Researcher: The target is the minor capsid protein from Dysgonomonas: MNLNYDIQKIEKALAEAIRIGNVTEKVFLGQRPNLKDTSMTDFTVVSVASQITDLSALGTCMCQIELFAKNLSNGEKNATKLSLLYSRLLTIFPIQNDIYLFDIHPTVIPLGDDNYGYNVIAILIQTHIKTL

The starting nanobody, numbered sequentially along its chain, is: QVQLVESGGGLVQAGGSLRLSCGASGTTSPFLVMGWYRQASGKQRELVASINNKGRADYADSVKGRFTISRDNAKNTVYLQMNSLKPEDTAVYYCKAANIRGYGAAEYWGQGTQVTVSS

Structure prediction before any mutation:
């Protein structure tokens, strides 16, 4: 197995780019975190959202970035914050390093209220992986 | 082998201006983000401003409207124009640059340059 195809490593590389790119301060891998870890701020969840396909010259998969914006005090969606987070996210792509190329796939998915105080949008990320 | 070297610090009267520069050596690739942090005596290091390789800048509230960050990707250099300086801006200013390398973040710091604002 090519170590570059390790799901946790792919997610970590992308999550670290989001963190150092100042999209949200808190970035989590794989799934929504425990509520107390996120109770006071907006956050991002990063996951590998497809199978990883080896095309010989490179590997490919799709990643998903979920942007969580804390609802307004009246419980309604903070659409202004979601738009701000999305615009921040767009400014850091494409991301390329010695292993990965990450780029925005033109698909934005409104996921709605998570029932824990946040509204969520998901963005798909086309991912290319160098073979060893 | 990546090295960040700050310049432009010094002593200035309140209300004055300074321009900090930070050049990177040891790489030809642009950094995903570059920025400036500062640390006043007895305080924790805090973000002053950052700018990504597409030009999006973020500023600490205490400096908005007075400081401007910019970068030259071809030279791997980041600048901080500091106007309307106040005594509370006195600190050591550190350059930071970051990329994603391998499976994670690669973050680099300069040695710092002193900025002193007298009243």
């Amino acid at each position: 197995m090519n170590l570059n195809y390790d799901i946790q490593k792919i997610e970590k590389a992308l999550a670290e780019a989001i963190r150092i790119g100042n999209v949200t301060e808190k970035v989590f891998l794989g799934q929504r975190p425990n509520l107390k870890d996120t109770s006071m701020t907006d956050f991002t969840v990063v996951s590998v959202a497809s199978q990883i396909t080896d095309l010989s010259a490179l590997g490919t998969c799709m990643c998903q970035i979920e942007l969580f914006a804390k609802n307004l005090s009246n419980g309604e969606k903070n659409a202004t914050k979601l738009s701000l987070l999305y615009s921040r996210l767009l400014t850091i792509f494409p991301i390329q390093n010695d292993i990965y190329l990450f780029d925005i796939h033109p698909t934005v998915i409104p996921l709605g209220d998570d029932n824990y105080g946040y509204n969520v949008i998901a963005i798909l990320i086309q991912t290319h992986i160098k073979t060893l | 082998q990546v090295q960040l070297v700050e310049s432009g610090g010094g002593l200035v009267q309140a209300g004055g201006s300074l321009r900090l520069s930070c050049g990177a050596s040891g790489t030809t690739s642009p950094f995903l983000v570059m920025g400036w942090y500062r640390q006043a005596s007895g305080k924790q290091r805090e973000l002053v401003a950052s700018i990504n390789n597409k030009g999006r800048a973020d500023y600490a509230d205490s400096v908005k409207g007075r400081f401007t960050i910019s970068r030259d990707n071809a030279k791997n250099t980041v600048y901080l124009q500091m106007n309307s300086l106040k005594p509370e801006d006195t600190a050591v200013y550190y350059c930071k640059a970051a990329n994603i390398r391998g499976y994670g973040a690669a973050e680099y710091w300069g040695q710092g340059t002193q900025v002193t604002v007298s009243s």

Modeller: Every structure and binding outcome here is predicted by computation rather than measured.

Researcher: As a first step, is N52->T + Y103->D in the binder a gain or a loss for binding?

Modeller: A predicted gain, making this the running best. In CDR2, N52 hydrogen-bonds to target T91. Threonine keeps that bond, adds one to the T91 backbone and packs against target T91 and I92. In CDR3, Y103 touches target L3, N4, K9, I99 and Y100, whereas aspartate lies against helix residues K9, K12 and A13. Elsewhere, binder N53 and K54 gain bonds to the target backbone, while E107 loses its salt bridge with target R19. Neither mutation can be credited alone.

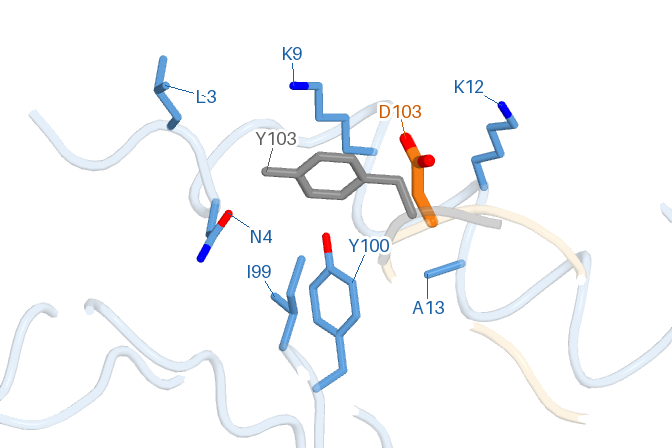
Y103->D, with the old side chain gray, the new one orange and target residues, including N4, K9, K12 and A13, blue. Dashes in these pictures mark polar contacts in a single prediction; the description keeps to bonds found in a majority of the models.

Researcher: Suppose I100->L is introduced into CDR3. What happens to binding?

Modeller: Little change is predicted, so I100 stays. Leucine keeps the contacts with target A13 and N97, including the backbone hydrogen bond, but gives up E16, A17 and I95. Binder N53 and N99 also lose their bonds to the backbone of target P94 and Q96, apparently at little cost.

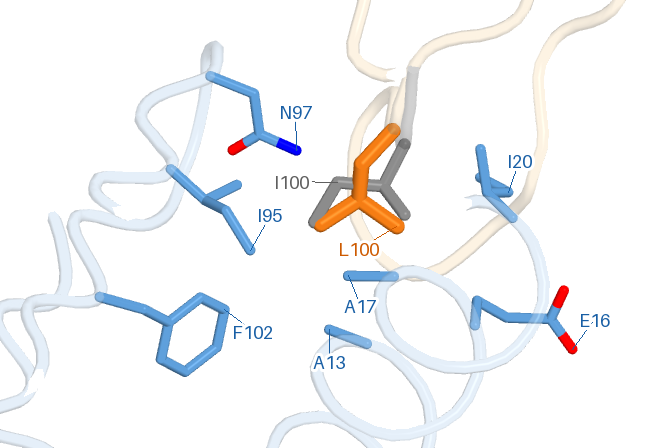
I100->L beside target A13, E16, A17, I95 and N97.

Researcher: Evaluate D103->L: better binder, worse binder, or equivalent?

Modeller: A far worse binder, as modelled. Leucine touches only target K9, letting go of K12 and A13, and binder N99 loses its bond to target Q96. A purely hydrophobic side chain may be a poor neighbour for those two lysines.

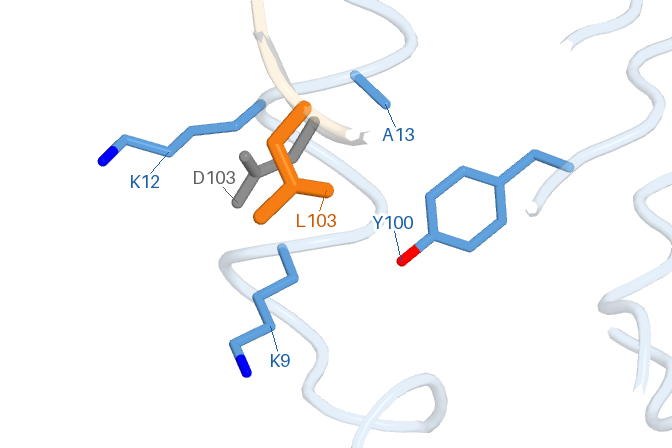
D103->L beside target K9, K12 and A13.

Researcher: Is K54->I in CDR2 a gain or a loss?

Modeller: A large predicted loss. K54 makes a backbone-to-backbone hydrogen bond with target T91 and also bonds to the backbone of target F93. Isoleucine still touches T91, but both bonds disappear, as does the one from binder N53 to target P94. Its branching close to the main chain may hinder the loop shape these bonds need.

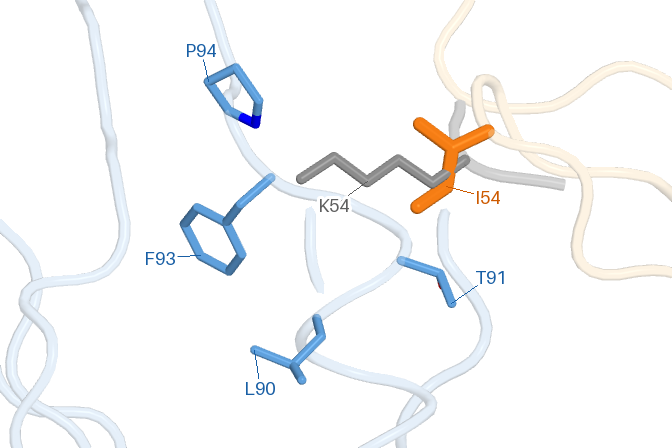
K54->I beside target T91, F93 and P94.

Researcher: What happens if the binder carries D58->Q?

Modeller: Binding is expected to weaken. This CDR2 aspartate has no lasting contact with the target. Glutamine gains a hydrogen bond to target N22, while binder N99 loses its bond to target Q96. That loss is tolerated with I100->L, so the contacts don't explain the decline.

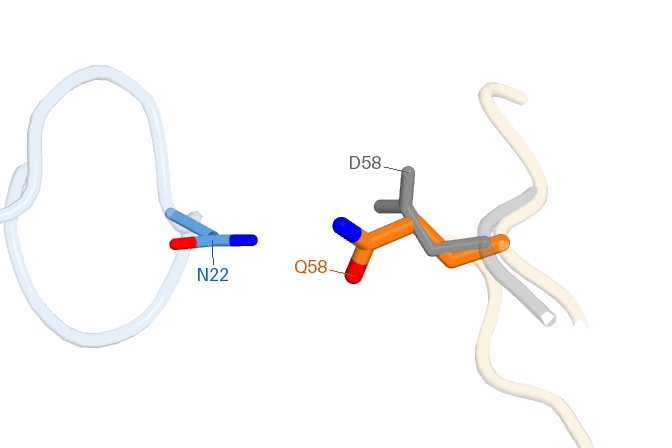
D58->Q beside target N22.

Researcher: Is the binder better, worse or equivalent with T52->S + G104->P?

Modeller: Far worse in the prediction, which finds no reliable placement on the target, so there are no new contacts to read. Serine removes a methyl group where T52 meets target T91 and I92. Proline stiffens CDR3 where G104 only grazes target E16. Either or both could be responsible.

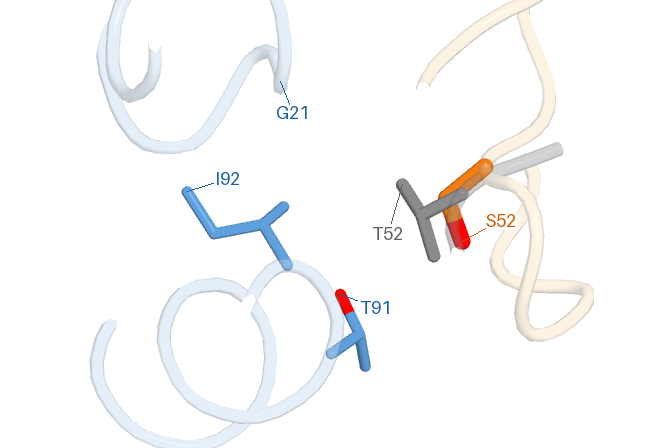
T52->S beside target G21, T91 and I92.

Researcher: Does N53->M + D103->L come out as a gain or a loss?

Modeller: A large computed loss. In CDR2, methionine rests against target P94 but lacks asparagine's hydrogen bond to its backbone. Binder L103 again reaches only target K9, and binder L32 and N99 lose their links to target I95 and Q96. Since D103->L is very damaging alone, methionine's share is unclear.

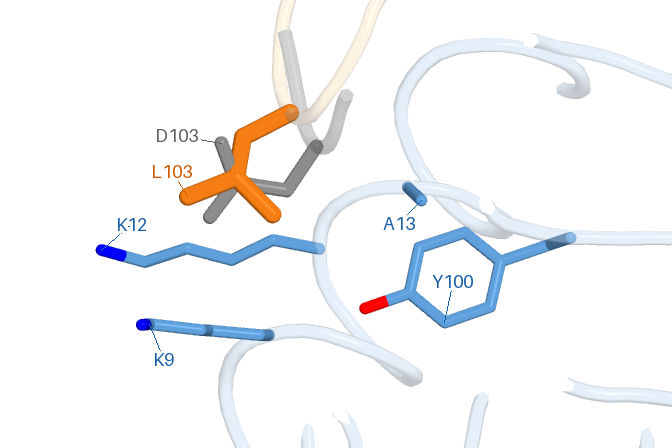
D103->L with target K9, K12, A13 and Y100.

Researcher: Suppose the next step is T52->Y + R56->N. How does binding respond?

Modeller: It is predicted to weaken. Tyrosine trades threonine's hydrogen bonds and packing at target T91 and I92 for a contact with G21. Binder R56 bonds to target T91 and the G21 backbone, and lies against R88 despite their like charges, whereas the shorter asparagine merely touches T91. Losing so many CDR2 hydrogen bonds plausibly explains the result.

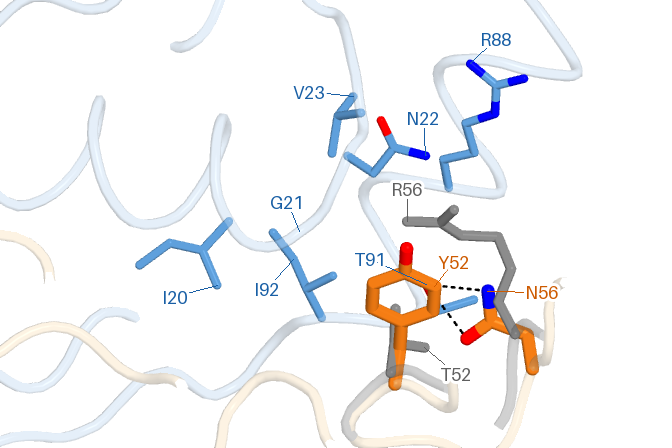
T52->Y + R56->N beside target G21, R88, T91 and I92.

Researcher: Evaluate S29->F + K54->G: better, worse or equivalent?

Modeller: A better binder by prediction, and the new running best. In CDR1, S29 hardly reaches target Q96, whereas phenylalanine spreads across loop residues Q96, N97 and D98. Glycine gives up lysine's packing and its bond to target F93 but, unlike isoleucine, keeps the backbone bond with T91. Binder N53 also gains a bond to the target I92 backbone. Backbone fit may therefore matter most at position 54, though the two mutations' contributions cannot be separated.

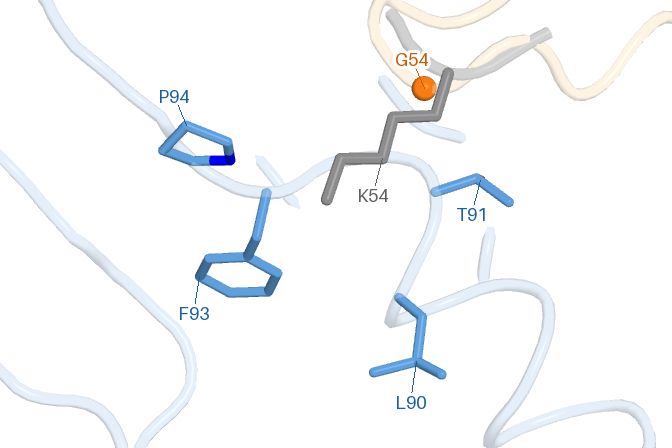
K54->G beside target T91, F93 and P94.

Researcher: On that design, is L32->K a gain or a loss?

Modeller: A large loss, as modelled. This CDR1 leucine sits against hydrophobic target residues A17, I20, I92 and I95. Lysine loses A17 but bonds to the backbone of target I92 and P94, while binder N53 and N99 each lose a hydrogen bond. Burying a charge in this patch probably costs more than the new bonds repay.

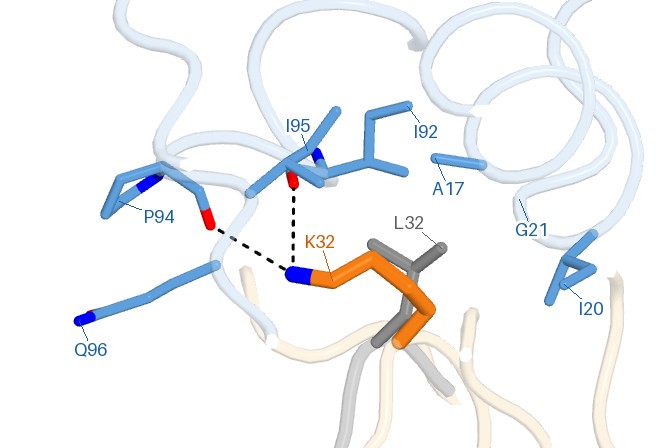
L32->K among target A17, I20, I92, P94 and I95.

Researcher: What happens to binding with T52->I + N99->D?

Modeller: It is expected to weaken sharply, and no dependable bound arrangement emerges. Isoleucine lacks the hydroxyl that T52 offers target T91. Aspartate in CDR3 lacks the amide donor that N99 can offer the target Q96 backbone. Either loss could matter, but that is inference from the old contacts.

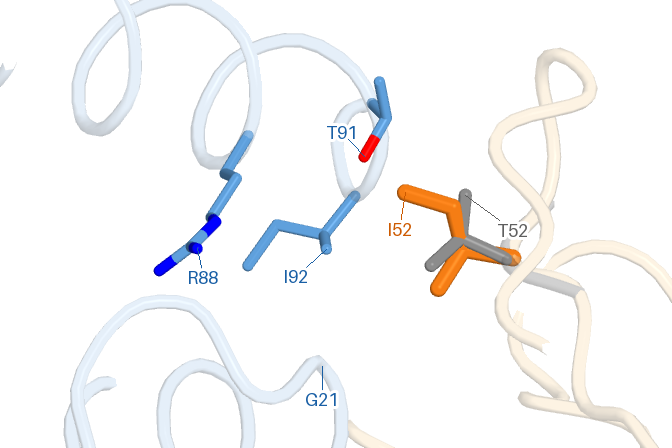
T52->I laid onto the earlier design's pose, beside target G21, R88, T91 and I92.

Researcher: Does F29->R + I100->M make a better, worse or equivalent binder?

Modeller: A far worse one, by prediction. Arginine keeps only target N97 from the ring's contacts and brings positive charge near target K130, which may repel it. Methionine loses target E16 and I95 and the backbone bond to N97. Binder N53 and N99 also lose their bonds to target P94 and Q96, so contact thins all along this target loop.

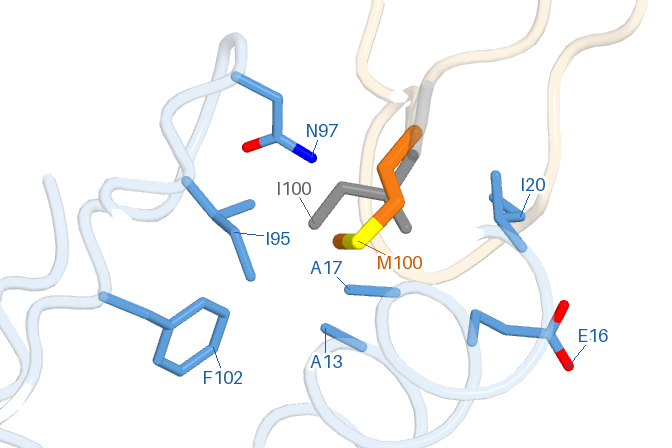
I100->M beside target A13, E16, A17, I95 and N97.

Researcher: Is D103->Y, restoring the starting residue, a gain or a loss?

Modeller: Neither; the prediction is a wash, and D103 stays. Tyrosine touches target K9 and A13 but not K12, without recovering its original wider reach, and binder L32 loses contact with target I92. Negative charge thus seems unnecessary here. Aspartate and tyrosine both have a polar tip, which may be what leucine lacks.

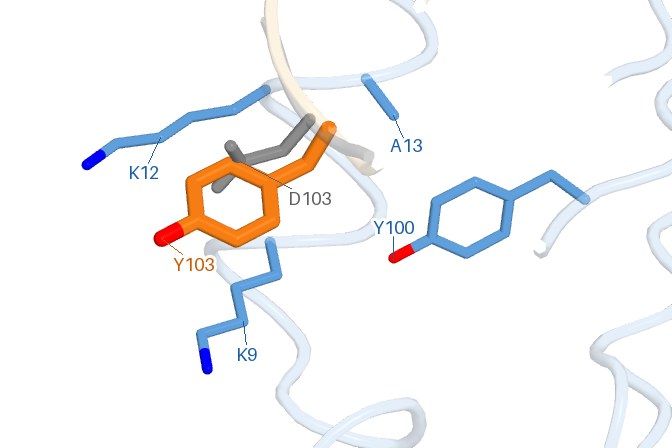
D103->Y beside target K9, K12 and A13.

Researcher: Suppose F29->Y + G102->E is introduced. What happens?

Modeller: Little change in computed binding, so neither is kept. Tyrosine preserves the ring's packing and adds a hydrogen bond to target D98. In CDR3, glutamate swaps glycine's backbone bond to target N97 for one to target Y100, touches target I99 and forms a salt bridge with K9. Binder I100 and D103 lose packing against target N97 and A13 respectively, perhaps offsetting those additions.

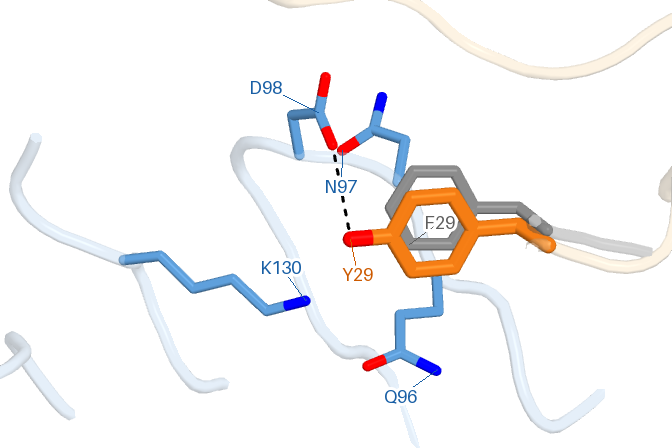
F29->Y beside target Q96, N97, D98 and K130.

Researcher: Evaluate L32->I: better, worse or equivalent?

Modeller: Better, as predicted, and it becomes the running best. Isoleucine meets the same target residues as leucine: A17, I20, I92 and I95. Its shape may fit the patch more snugly, but the contacts alone don't explain the gain.

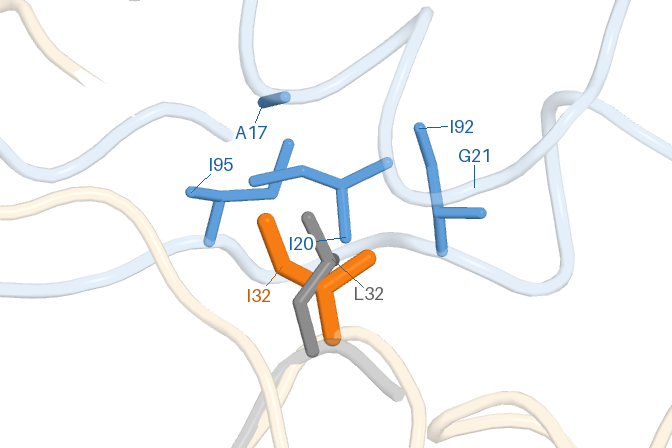
L32->I among target A17, I20, I92 and I95.

Researcher: Which design is best overall?

Modeller: The one carrying S29->F + L32->I + N52->T + K54->G + Y103->D. It is predicted to be a far better binder than the start, with a confidently modelled interface.

Its sequence is: QVQLVESGGGLVQAGGSLRLSCGASGTTFPFIVMGWYRQASGKQRELVASITNGGRADYADSVKGRFTISRDNAKNTVYLQMNSLKPEDTAVYYCKAANIRGDGAAEYWGQGTQVTVSS

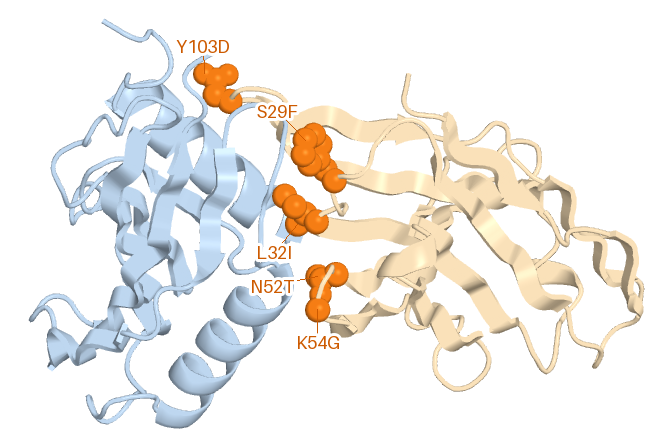
The final complex, with the target pale blue, the binder pale orange and side chains that differ from the start as orange spheres.

Researcher: What does this target want from a binder?

Modeller: In CDR1, the predictions favor an aromatic ring at 29, lying along target Q96 to D98, and a hydrophobic side chain at 32, preferably isoleucine, against target A17, I20, I92 and I95.

In CDR2, they favor hydrogen bonds around target T91 to P94, supplied by threonine at 52, asparagine at 53, the backbone of glycine at 54 and arginine at 56, though much of that evidence comes from paired mutations.

In CDR3, they favor isoleucine or leucine at 100, between target A13 and N97, and aspartate or tyrosine at 103, beside target K9.

They disfavor lysine at binder position 32, isoleucine at 54, glutamine at 58 and leucine at 103. Every pair that replaces T52 also fares poorly, as does arginine at 29 with methionine at 100. Added hydrogen bonds or salt bridges do not by themselves ensure better predicted binding.